Side-chain swaps in an antibody Fv modelled against a Segatella copri zinc finger protein

A phenylalanine on a helix, surrounded by other nonpolar side chains, marks the site studied here on the zinc finger CHC2-type domain-containing protein of Segatella copri. All structures and outcomes below came from a structural model and are plausible predictions that no experiment has checked.

Target sequence: MDINEIKQVPIVDFLYILGIEPVKHKASGLWYHAPYRNDRNPSLRVSTDKNVWYDYGIARGGDIFNLAGGIHQQQ

Starting Fv: VH: QVQLVQSGAEVKKPGASVKVSCKASGYISIFIRIHWVRQAPGQRLEWMGWIHHDFLIIRYSQKFQDRVTITRDTSTTTAYMELSSLRSEDTAVYYCALVLGKDGLNFIEIWGQGTMVTVSS VL: DIVMTQSPDSLAVSLGERATINCKSSQSLQRFGSTKNNLAWYQQKPGQPPNLLIYWASTRASGVPDRFSGSGSGTDFTLTISSLQAEDVAVYYCHQTKQIPQTFGGGTKVEIK

Numbering runs sequentially along each chain, without an antibody scheme. Binder residues are marked VH or VL, and unmarked residues belong to the target. Each step was compared with the parent sequence, the best design up to that point.

The first step, VH p.Phe55Asn/VL p.Lys98His, caused a large decrease in predicted affinity. VH Phe55 had rested against Ile6, Phe14, Phe65 and Ala68, and VL Lys98 had formed a salt bridge with Glu21. The variant could not be placed reliably on the target. Small, polar asparagine is a poor match for a hydrophobic patch and histidine is mostly uncharged, so either swap could have been responsible.

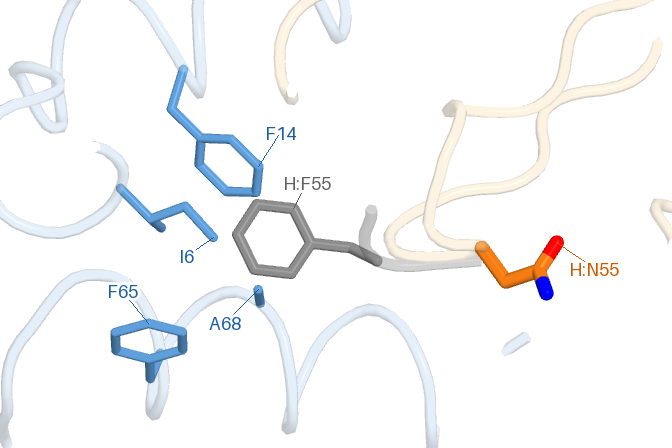
VH p.Phe55Asn overlaid on the parent pose, with the old side chain in gray, the new one in orange and target Ile6, Phe14, Phe65 and Ala68 in blue. Here and below, any dashes link polar atoms that lie close in one sampled model; the text follows the consensus of the predictions, so the two can differ.

With VH p.Phe31Ile/VH p.Arg33Trp, predicted affinity was essentially unchanged. VH Ile31 touched Met1 instead of Val9 and Ile17. VH Trp33 gave up the arginine's hydrogen bond to the Ile17 backbone but covered Phe14, Ile17 and Leu18. This broader nonpolar contact may have offset the losses, which included VH Phe55 leaving Ile6.

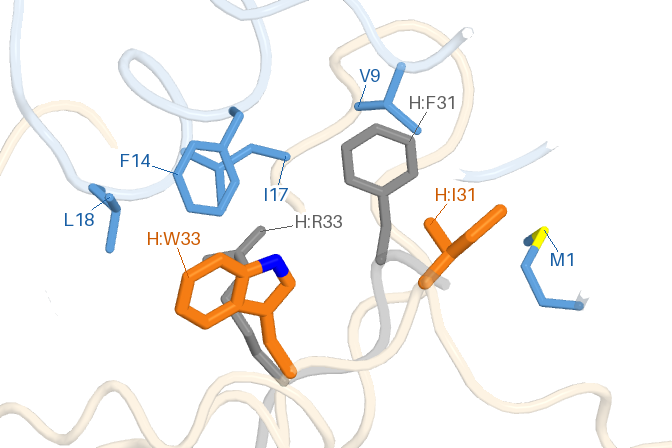
VH p.Phe31Ile/VH p.Arg33Trp with target Met1, Val9, Phe14, Ile17 and Leu18.

VH p.Phe31Trp/VL p.Arg31Trp decreased predicted affinity sharply. In the parent sequence, VH Phe31 lay on Val9 and Ile17, while VL Arg31 paired with Asp13 and leaned on Tyr16. No dependable bound structure emerged, perhaps because one or both tryptophans were too bulky.

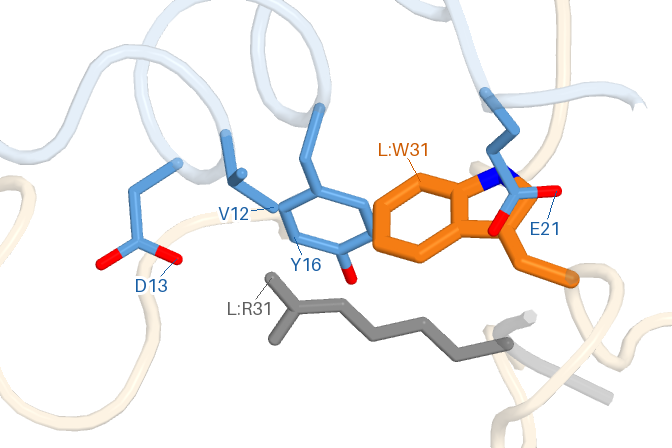
VL p.Arg31Trp overlaid on the parent pose, near target Val12, Asp13, Tyr16 and Glu21.

VH p.Ile57Tyr/VL p.Asn38Ile came next and gave a steep decrease in predicted affinity. VH Ile57 had fitted among Phe14, Leu18, Ala68 and Ile71, and VL Asn38 had hydrogen-bonded to Tyr16. The model found no settled binding position. Tyrosine may have crowded the hydrophobic patch, and isoleucine could not supply the hydrogen bond.

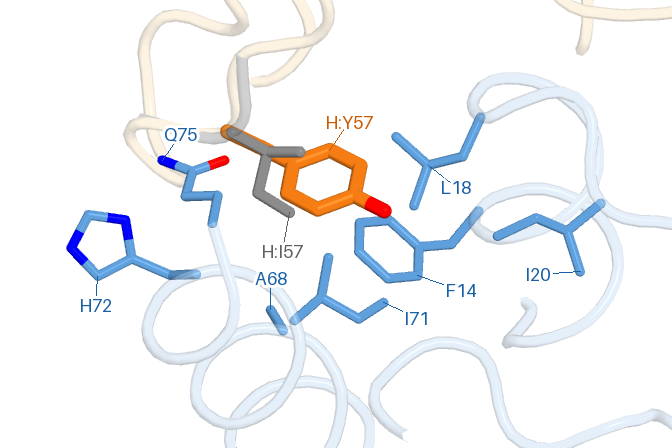
VH p.Ile57Tyr overlaid on the parent pose, among target residues including Phe14, Leu18, Ala68 and Ile71.

After VH p.Phe31Leu/VL p.Asn38Ile, predicted affinity held steady. VH Leu31 kept Val9 but not Ile17, and VL Ile38 still lay against Tyr16 without the hydrogen bond. Since VL Ile38 was tolerated here, VH Tyr57 was the likelier cause of the preceding decrease.

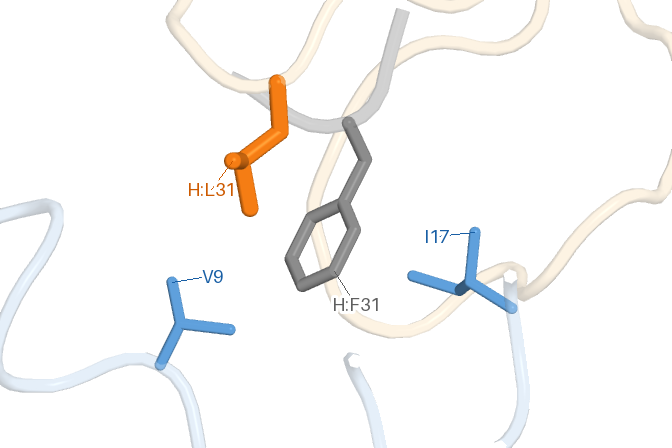
VH p.Phe31Leu with target Val9 and Ile17.

Predicted affinity decreased with VH p.Phe55Tyr/VH p.Asn106Ser. The binder shifted, and VH Tyr55 left Ile6 and Phe65 for Leu18, Ile71, His72 and Gln75, keeping Phe14 and hydrogen-bonding to the Ala68 backbone. VH Ser106 retained Tyr16 but lost Ile17. The added hydroxyl may have been unsuited to the phenylalanine's nonpolar seat, although the serine could also have contributed.

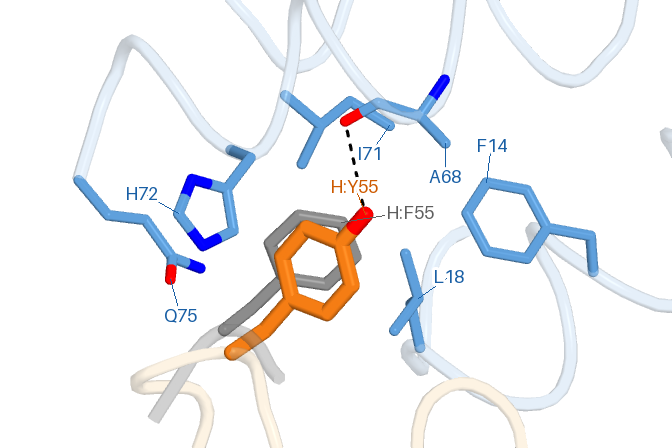
VH p.Phe55Tyr with the parent overlaid on the new pose, beside target Phe14, Leu18, Ala68, Ile71, His72 and Gln75.

VH p.Phe31Leu/VH p.Asp103Gly increased predicted affinity and became the parent sequence. VH Leu31 again touched only Val9, and neither aspartate nor glycine at VH 103 made a lasting contact. VH Ile57 gained His72, while VH Ile30 lost Met1. These contacts did not explain the increase. Removing a negative charge or freeing the CDR-H3 backbone may have helped, but neither swap was tested alone.

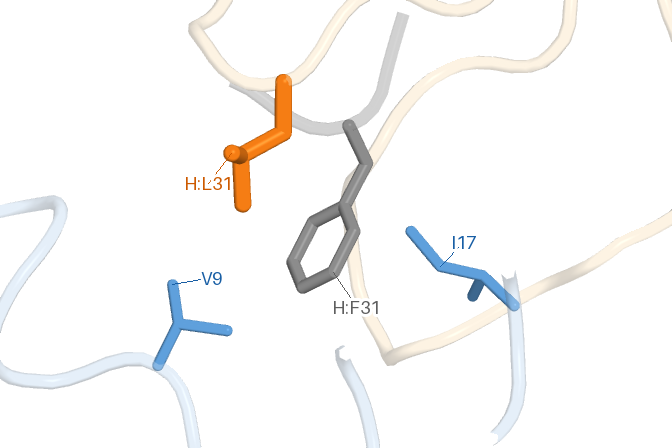
VH p.Phe31Leu shown against target Val9 and Ile17.

The step VH p.Asp54Glu/VH p.Leu56Glu produced a large decrease in predicted affinity. VH Asp54 had only grazed Met1, whereas VH Leu56 had lain on His72 with a backbone hydrogen bond to Gln75. In a shifted pose, VH Glu54 hydrogen-bonded to His72, VH Glu56 had no stable partner and VH Phe55 lost Phe65. Carboxylates on both sides of that phenylalanine probably suited the nonpolar surface poorly.

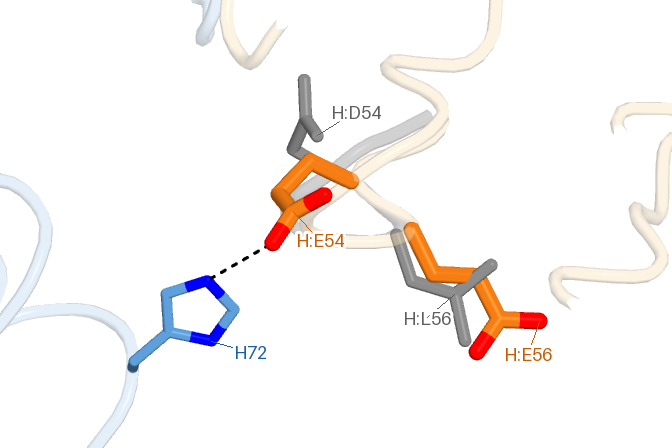
VH p.Asp54Glu/VH p.Leu56Glu near target His72, with the parent overlaid on the new pose.

For VH p.Phe55Thr/VL p.Phe32Ile, predicted affinity decreased greatly. VH Thr55 abandoned Phe14, Phe65 and Ala68, making only a backbone hydrogen bond to Gln75. VL Phe32 had stretched along Glu21 to Lys24 and bonded to Glu21 through the backbone, but isoleucine reached only Pro22. Both smaller side chains covered less of the target, so the cost may have been shared.

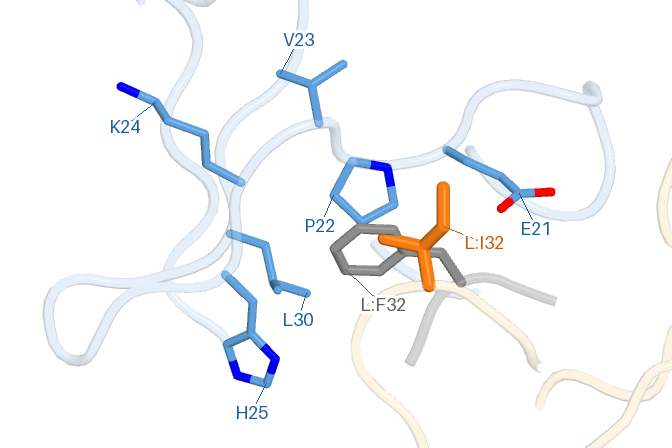
VL p.Phe32Ile beside target Glu21, Pro22, Val23, Lys24 and His25.

VH p.Phe55Tyr/VH p.Arg59Leu led to a large decrease in predicted affinity. The binder moved, and VH Tyr55 kept none of the phenylalanine's contacts. VH Leu59 settled on Leu18, where arginine had brushed Ile71 and Gln75. Both tyrosine variants had now shifted pose, suggesting that even one added hydroxyl was unwelcome at VH 55.

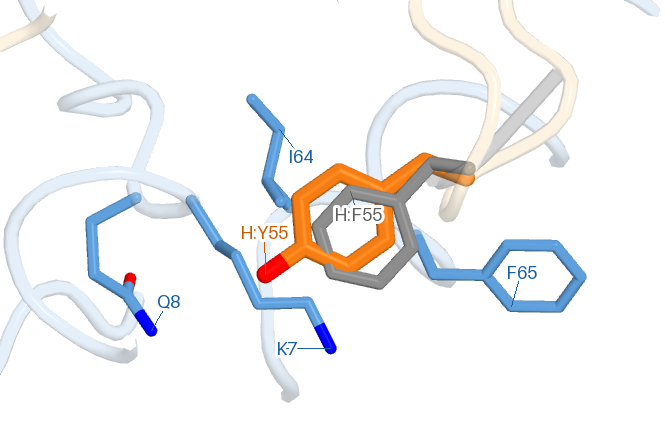
VH p.Phe55Tyr with the parent overlaid on the new pose, near target Lys7, Gln8, Ile64 and Phe65.

VH p.Leu56Tyr/VL p.Arg31Lys made no appreciable difference to predicted affinity, and the parent sequence was kept. VH Tyr56 preserved the His72 contact and the backbone bond to Gln75, adding another to His72. VL Lys31 stayed on Tyr16 but lost the Asp13 salt bridge, which thus appeared dispensable or readily offset.

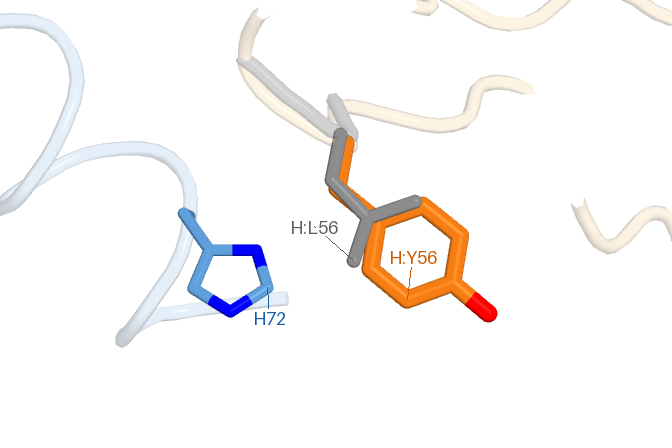
VH p.Leu56Tyr with target His72.

Predicted affinity increased with VH p.Arg33Leu/VL p.Gly33Leu, and both swaps were carried forward. VH Leu33 lightly touched Ile17 and Leu18, where arginine had lain on Ile17. VL Leu33 reached His25, whereas glycine had made no consistent contact. VL Asn38 gained a hydrogen bond to Glu21, and VL Arg31 lost its salt bridge. Removing a charge from a nonpolar surface and extending the contact to His25 were both plausible causes.

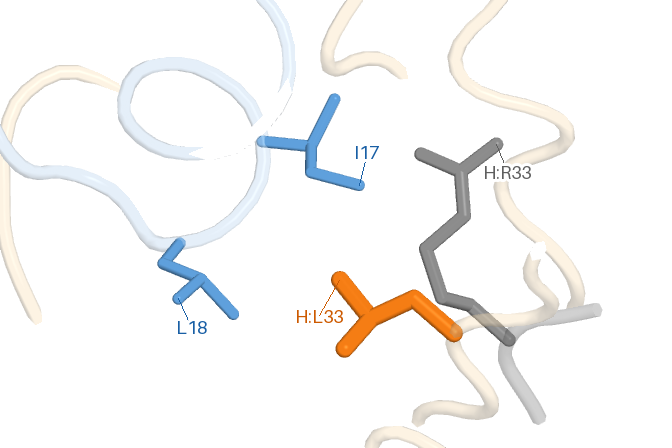
VH p.Arg33Leu with target Ile17 and Leu18.

VH p.Ile28Leu/VH p.Asp54Tyr brought an increase in predicted affinity and gave the new parent sequence. VH Leu28 just reached Met1, where isoleucine had no regular partner. VH Tyr54 lay against Ile6, replacing the aspartate's faint contact with Met1, and VH Leu31 gained Ile17. An aromatic ring probably suited this hydrophobic edge better than either acidic residue, though its effect was not isolated.

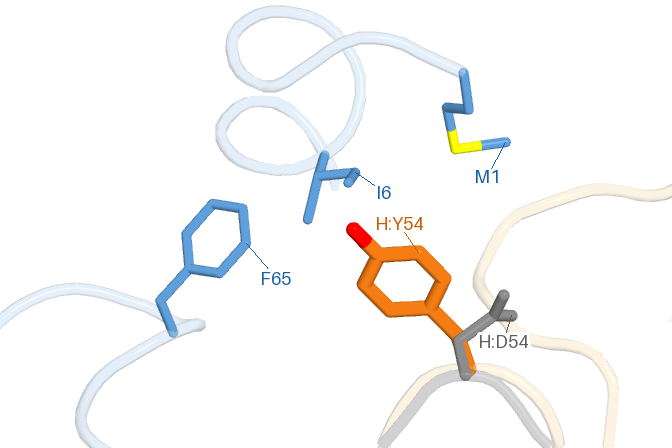
VH p.Asp54Tyr with target Met1, Ile6 and Phe65.

VH p.Ile32Phe/VH p.Lys102Glu left predicted affinity about where it was and was not retained. Neither position engaged the target steadily before or after, which may explain why added bulk and a charge reversal were tolerated. Elsewhere, VH Ile57 lost Ala68.

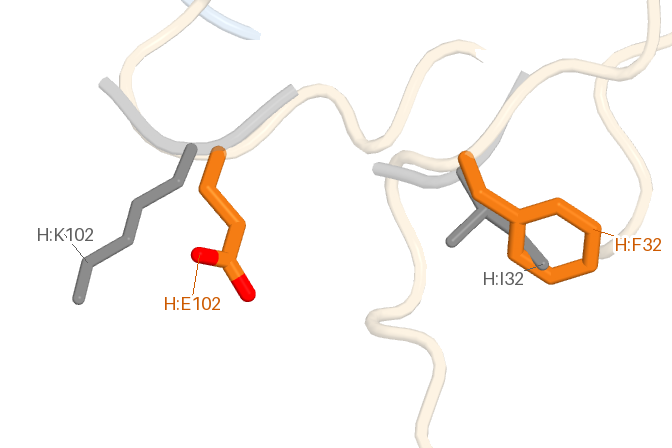
VH p.Ile32Phe/VH p.Lys102Glu, with no target residue close enough to be drawn.

With VH p.Gly103Lys/VH p.Asn106Ile, predicted affinity decreased steeply. VH Gly103 had skimmed Asp13, but lysine formed no stable contact despite its complementary charge. VH Ile106 touched Tyr16 and Ile17 as asparagine had, while VL Lys98 lost its salt bridge to Glu21. The local contacts explained little, and a changed CDR-H3 conformation was one possibility.

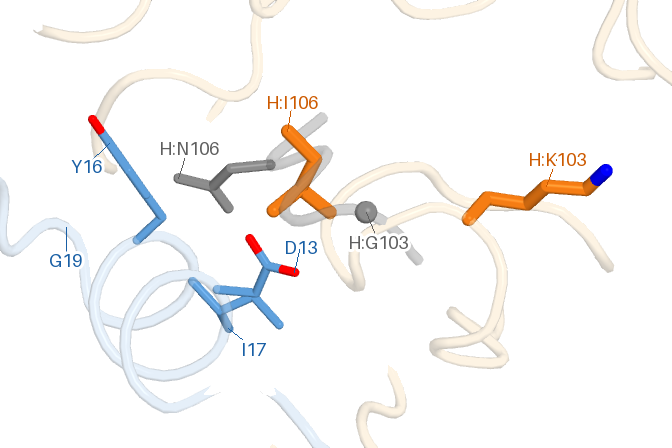
VH p.Gly103Lys/VH p.Asn106Ile near target Asp13, Tyr16, Ile17 and Gly19.

The best design overall carried VH p.Ile28Leu/VH p.Phe31Leu/VH p.Arg33Leu/VH p.Asp54Tyr/VH p.Asp103Gly/VL p.Gly33Leu. Its predicted affinity showed a large increase over the start, and its interface was modelled with confidence.

Final Fv: VH: QVQLVQSGAEVKKPGASVKVSCKASGYLSILILIHWVRQAPGQRLEWMGWIHHYFLIIRYSQKFQDRVTITRDTSTTTAYMELSSLRSEDTAVYYCALVLGKGGLNFIEIWGQGTMVTVSS VL: DIVMTQSPDSLAVSLGERATINCKSSQSLQRFLSTKNNLAWYQQKPGQPPNLLIYWASTRASGVPDRFSGSGSGTDFTLTISSLQAEDVAVYYCHQTKQIPQTFGGGTKVEIK

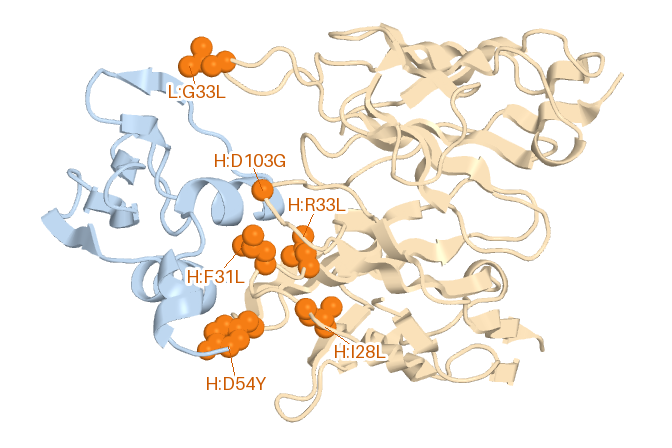
The final complex, with the target in pale blue, the binder in pale orange and side chains that differ from the start as orange spheres.

The predictions favored a mainly hydrophobic surface against the target's helices. At its centre were phenylalanine at VH 55, on Phe14, Ile64, Phe65 and Ala68, and isoleucine at VH 57, on Phe14, Ala68, Ile71 and His72. Around them, the preferred design placed VH Ile30 and VH Leu31 on Val9, VH Trp50 on Leu18, VH Tyr54 on Ile6 and uncharged leucine at VH 33. Leucine or tyrosine at VH 56 covered His72 and preserved backbone bonding to Gln75.

On the other side of the site, the predictions favored aromatic VL Phe32 along Pro22 to Lys24, nonpolar VL Leu33 on His25 and positively charged VL Lys98 at Glu21. In CDR-H3, they favored glycine at VH 103 and asparagine at VH 106, beside Tyr16 and Ile17. They argued against smaller or more polar residues at VH 55, tyrosine at VH 57, paired glutamates at VH 54 and VH 56, and tryptophan at position 31 of both chains together. Because every step combined two swaps, these preferences remain inferences from pairs.